# A minibinder against a CinA C-terminal domain-containing protein

The target was a bacterial CinA C-terminal domain-containing protein.

Target sequence: MTQSIIQDISIQLGNALIKNHLRIALAESCTGGLVCQHLTNIPGSSAWFDRGFITYSNEAKIELLKVDQTTLLKFGAVSQEVASEMALGALKESHAQIALSITGIAGPSGGSTEKPVGKVFFAIAQHNKIIFNASKVFPGSRENIRESSCLFALNQVLALTLNSQV

Starting binder: MTEEELRRRAERRMRQIKRLFDKAGIEHTSKLERARDEEDGSVYFIIYIFDEDGLVVYVKLVEA

All structures and binding effects described here were predicted by computation, not measured in a laboratory.

## The third strand and its neighbours

The first candidate carried D51R and K60R. Binder Asp51, in a loop, formed a salt bridge with target Lys136, and Lys60, on the third strand, formed another with target Asp8. With these mutations, predicted binding weakened. No reliable pose emerged, but arginine at 51 would plausibly repel Lys136, whereas K60R preserved charge.

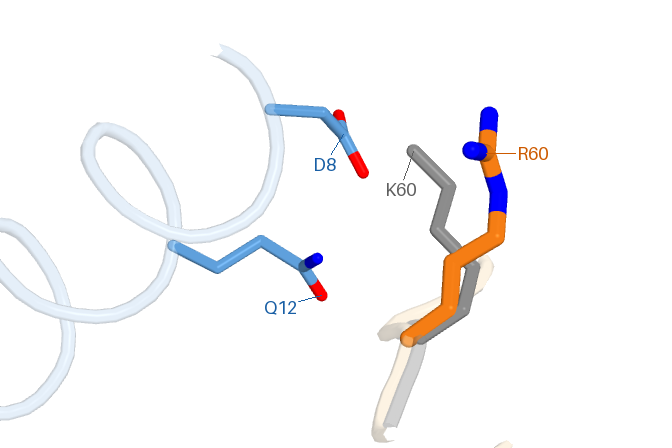
K60R, overlaid on the earlier pose, beside target Asp8 and Gln12 (old side chain gray, new orange, target residues blue). Dashes in these pictures mark polar contacts in a single prediction; the description keeps to bonds found in a majority of the models.

Next came I46V and V59A. Binder Ile46, on the second strand, rested against target Leu162; Val59, on the third, touched target Leu158 and Ala159 and hydrogen-bonded through backbone to Asn155. Here the mutations lowered predicted binding. The complex could not be placed with confidence; both shorter side chains may have left hydrophobic surface uncovered.

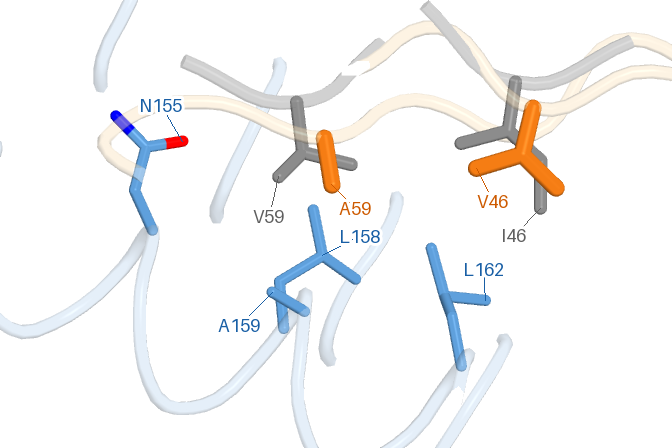
V59A and I46V with target Asn155, Leu158, Ala159 and Leu162.

V57A and K60Y altered two third-strand residues: binder Val57, which touched target Phe152 and made a backbone hydrogen bond with Asn155, and Lys60, partner of target Asp8. This variant was predicted to bind more loosely. Its pose was uncertain, though alanine offers less packing surface and tyrosine cannot form a salt bridge.

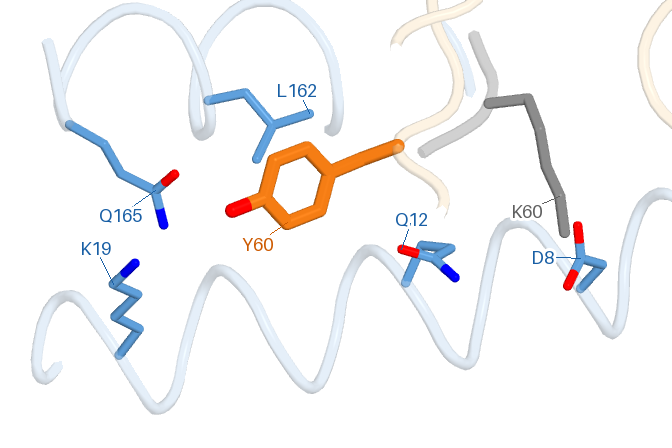
K60Y with target Asp8, Gln12, Lys19, Leu162 and Gln165.

L20F changed a binder helix residue without steady target contact, while K60E again replaced the partner of target Asp8. With this pair, computed binding weakened, and the starting design remained the incumbent. No dependable pose was found; glutamate facing aspartate would probably be repelled.

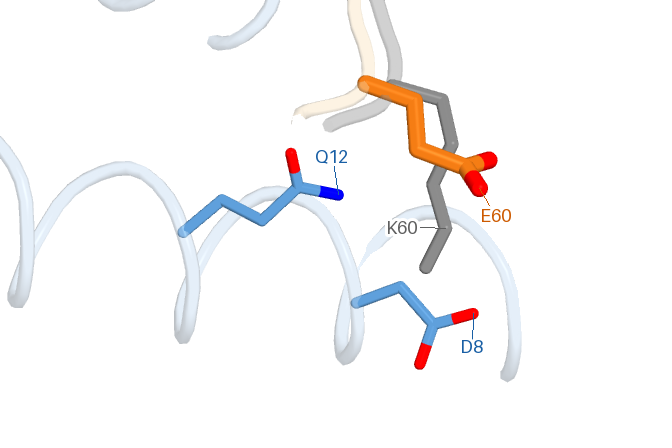
K60E beside target Asp8 and Gln12.

## The first strand and the loop at position 56

Another candidate combined E33R and V56P. Binder Glu33, on the first strand, had no lasting target contact; Val56, in a loop, touched target Ala159 and made a backbone hydrogen bond with Gln156. Here the mutations raised predicted binding greatly, and the candidate became the incumbent.

Arg33 hydrogen-bonded to target Asn163 and the backbone of Leu162. Pro56 kept the old contacts and also packed against Gln156. Elsewhere, binder Asp53 gained a salt bridge with target Lys136, and Val59 gained a backbone hydrogen bond with target Gln12 while losing touch with Ala159. Arginine's long hydrogen-bond donor probably extended the interface, and proline's ring may have stiffened the loop, but their contributions were not separated.

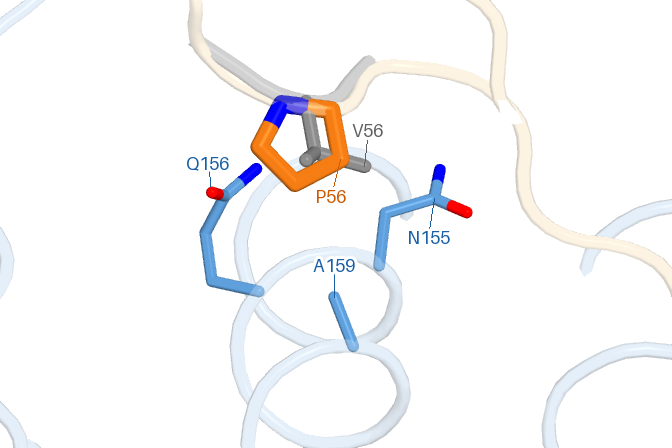
V56P against target Asn155, Gln156 and Ala159.

R33K and P56A revisited both positions, replacing the arginine bonded to target Leu162 and Asn163 and the proline against Gln156 and Ala159. The binder was now predicted to hold the target far more loosely. No trustworthy pose remained. Lysine offers fewer hydrogen-bonding geometries than arginine, and alanine restrains a loop less than proline; either could have mattered.

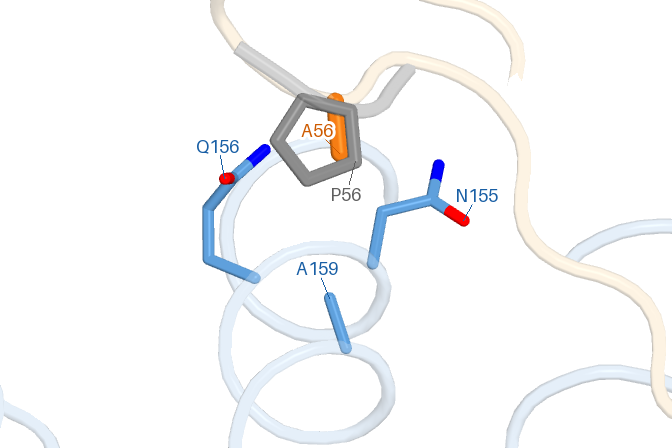
P56A beside target Asn155, Gln156 and Ala159.

P56S replaced the same proline, and V59Y replaced the binder valine that touched target Leu158 and made backbone hydrogen bonds with Gln12 and Asn155. With both, modelled binding weakened sharply. The pose was unresolved; serine may have loosened the loop, and tyrosine may have crowded the valine's site.

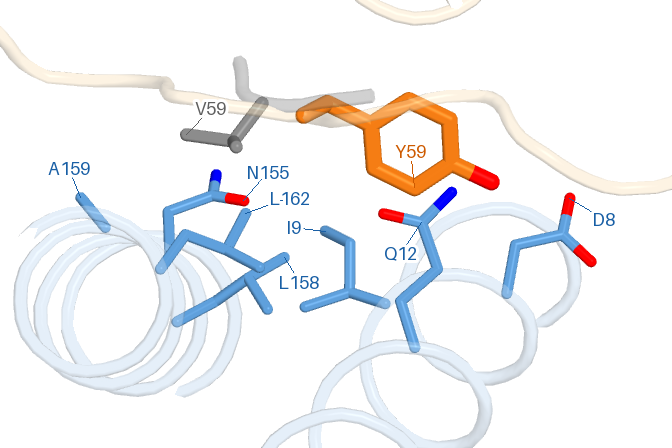
V59Y among target Asp8, Ile9, Gln12, Asn155, Leu158, Ala159 and Leu162.

I47V shortened a second-strand binder residue with no steady target contact, and P56V restored the original residue beside target Gln156 and Ala159. Here predicted binding fell greatly. Val47 made no steady contact either. Val56 kept the hydrogen bond and Ala159 contact but no longer packed against Gln156, and binder Asp53 lost its bridge to target Lys136. This suggested that proline helped position the wider loop, although I47V could have affected the fold.

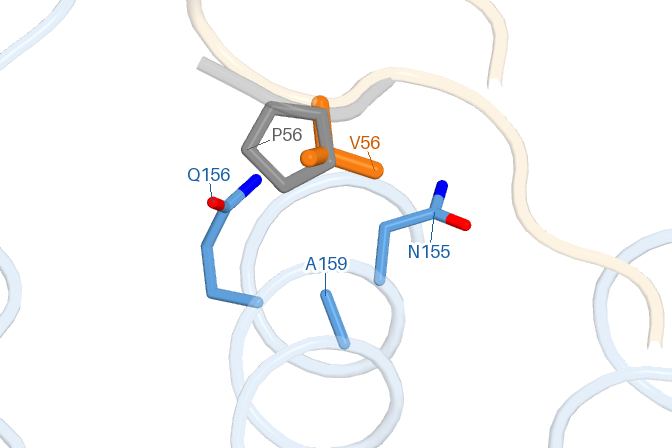
P56V beside target Asn155, Gln156 and Ala159.

P56L and V59Q changed the binder residues lying against target Gln156 and Ala159, and against Leu158, respectively. The variant was predicted to bind much more loosely. No convincing pose emerged; besides the loss of proline, a polar amide probably suited Leu158 poorly.

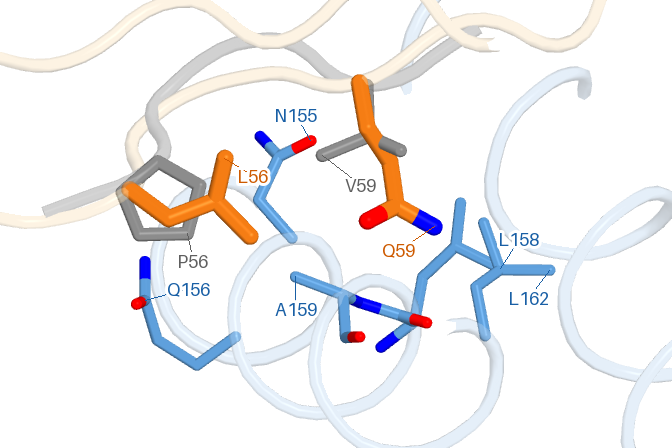
V59Q and P56L, overlaid on the earlier pose, with target Asn155, Gln156, Leu158, Ala159 and Leu162.

## The loops at positions 38 and 56

E38M changed a binder loop residue that only grazed target Gln165, while P56L again replaced the proline against Gln156 and Ala159. With these, predicted binding weakened greatly. Met38 brushed target Ser164, and Leu56 packed against Asn155 instead of the proline's partners. Binder Tyr58 gained contacts with target Ile5 and Asp8, but Tyr44 lost its hydrogen bond to target Gln165 and Leu55 left target Phe132. The longer leucine may have shifted the binder's seating.

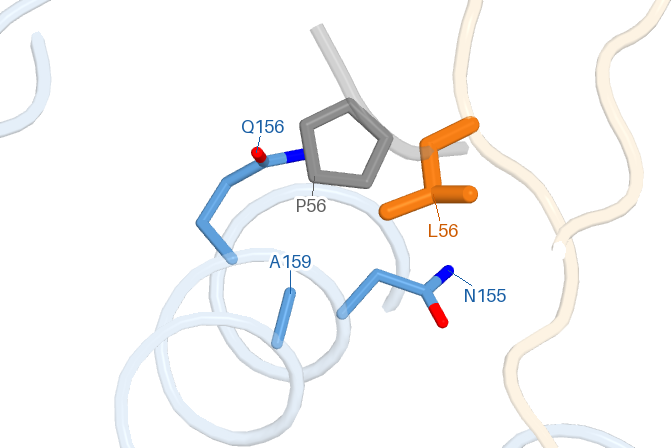
P56L beside target Asn155, Gln156 and Ala159.

E38K and P56V altered the same two binder residues, near target Gln165 and against Gln156 and Ala159. Here the mutations lowered computed binding. Lys38 packed against Gln165, and binder Arg33, Leu55 and Val59 gained contacts with target Val166, Ala134 and Ala159, respectively. However, Val59 lost its bond to target Gln12. As before, Val56 did not pack against Gln156 and the Asp53 salt bridge vanished, again suggesting that proline organized the loop.

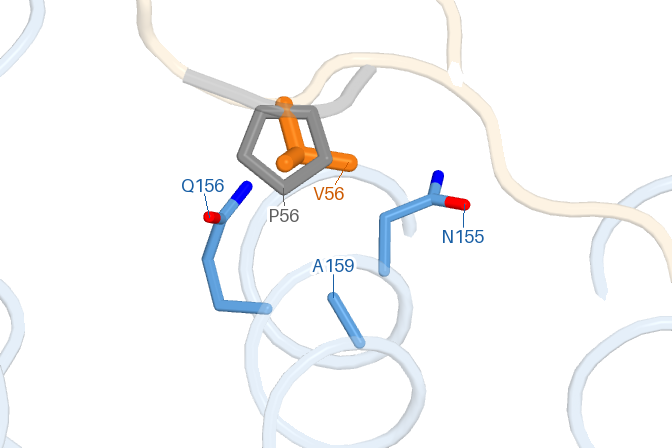
P56V with target Asn155, Gln156 and Ala159.

## The strands and their flanking loops

R33Q and D51F replaced the binder arginine bonded to target Leu162 and Asn163 and the aspartate paired with target Lys136. This candidate was predicted to bind far more loosely. Its pose was uncertain, but glutamine has less reach than arginine, and phenylalanine cannot balance a lysine's charge.

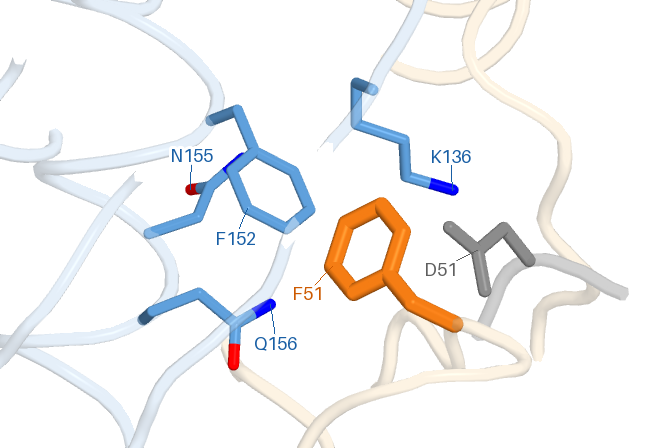
D51F with target Lys136, Phe152, Asn155 and Gln156.

R33W replaced that arginine again, alongside L61H. Binder Leu61, on the third strand, rested against target Leu162 and made a backbone hydrogen bond with Gln12. With this pair, predicted binding weakened sharply. No reliable pose was found. Tryptophan lacks arginine's flexible donor group, and histidine was probably too polar for Leu162.

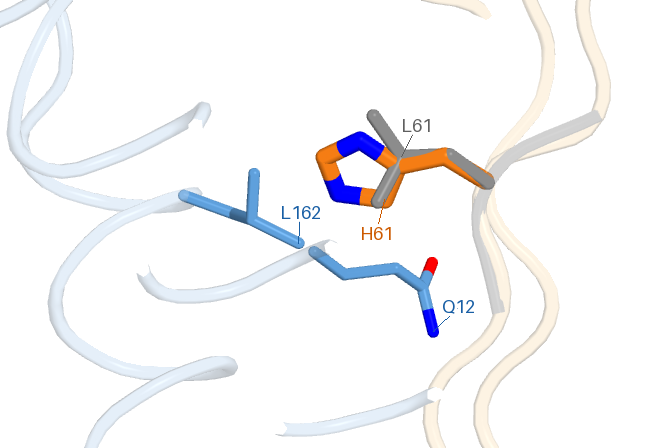
L61H, overlaid on the earlier pose, beside target Gln12 and Leu162.

E38K was then paired with L55H. Binder Glu38 skimmed target Gln165, and Leu55, in the loop beside Pro56, touched target Phe132 and Phe152. Here the mutations raised predicted binding, and this candidate became the incumbent.

His55 kept both phenylalanine contacts and added packing and a hydrogen bond with target Lys136. Lys38 only brushed target Asn20 and Val166, and binder Val59 lost its bond to target Asn155. Histidine's polar aromatic ring plausibly suited a site combining aromatic rings with a lysine, although L55H was never tested alone.

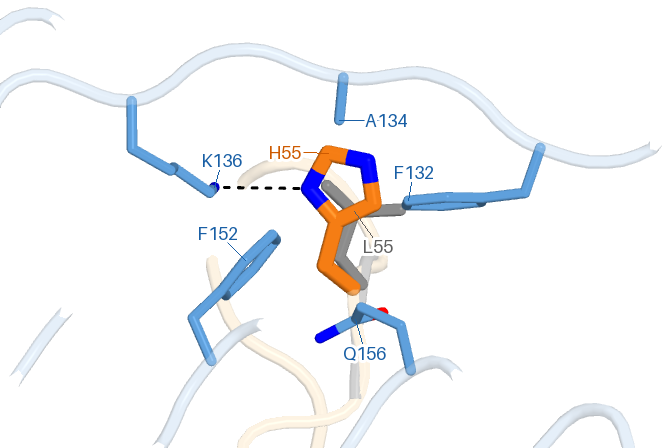
L55H among target Phe132, Ala134, Lys136, Phe152 and Gln156.

Y44F and L61K followed. Binder Tyr44, on the second strand, now made only slight contact with target Gln165, while Leu61 lay against target Leu162. The variant was predicted to bind much more loosely. No dependable pose emerged; placing a charge against Leu162 seemed a likelier cause than removing a peripheral hydroxyl.

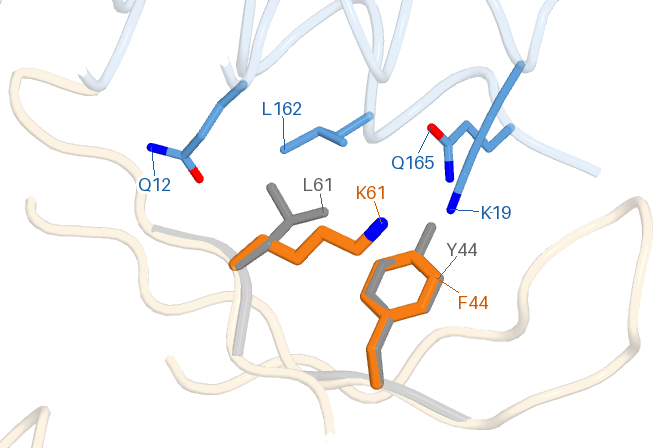
L61K and Y44F, overlaid on the earlier pose, with target Gln12, Lys19, Leu162 and Gln165.

E39R changed a binder loop residue lacking steady target contact, and V57L enlarged the residue with a backbone hydrogen bond to target Asn155. With these, modelled binding weakened. Leu57 kept that bond, Arg39 packed against target Lys19 and hydrogen-bonded to its backbone, and binder Tyr58 gained contacts with target Ile5, Asp8 and Ile9. These added contacts did not explain the decline.

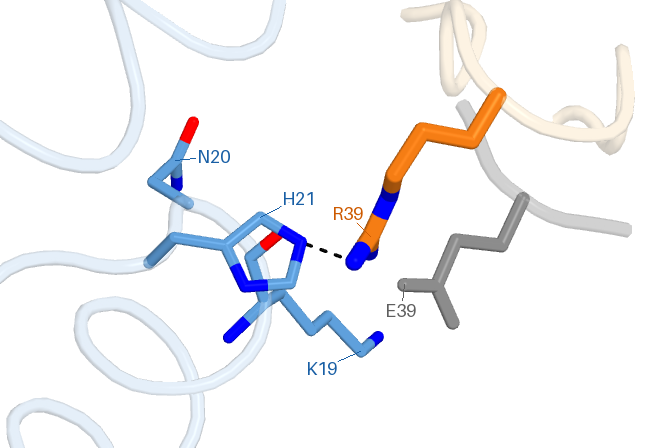
E39R beside target Lys19, Asn20 and His21.

E39R was also combined with L61K, replacing the noncontacting binder glutamate and the leucine against target Leu162. Here predicted binding dropped greatly. The pose was unresolved, but every polar replacement of Leu61 had accompanied a large loss, suggesting a need for hydrophobic packing.

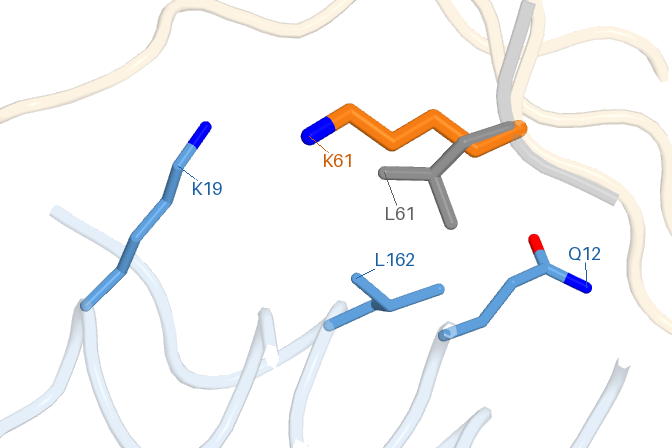
L61K, overlaid on the earlier pose, with target Gln12, Lys19 and Leu162.

## The whole interface

The best design carried E33R, E38K, L55H and V56P. It had a confidently modelled interface and was predicted to bind far better than the start.

Final binder: MTEEELRRRAERRMRQIKRLFDKAGIEHTSKLRRARDKEDGSVYFIIYIFDEDGHPVYVKLVEA

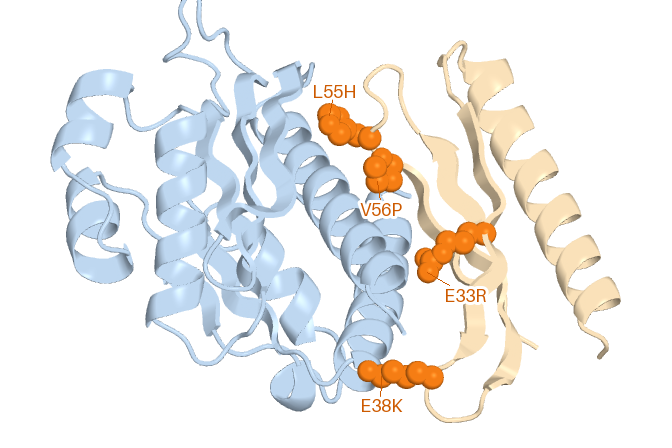
The final complex, with the target pale blue, the binder pale orange and the changed side chains as orange spheres.

The predictions favored hydrophobic cover for target Leu158, Ala159 and Leu162, supplied by binder Val59, Tyr48, Ile46 and Leu61, with backbone hydrogen bonds from the third strand to target Gln12 and Asn155. They favored proline at binder position 56 against target Gln156, a polar ring at 55 among target Phe132, Phe152 and Lys136, and arginine at 33 reaching the target's Leu162 backbone. Complementary charges completed the interface: binder Asp51 and Asp53 met target Lys136, binder Asp37 and Glu63 met target Lys19, and binder Lys60 met target Asp8.

Because mutations came in pairs, individual preferences remained inferences. The predictions argued against replacing binder Pro56 or Arg33, reversing the charges at 51 or 60, making position 61 polar, or giving position 59 a smaller, bulkier or polar side chain.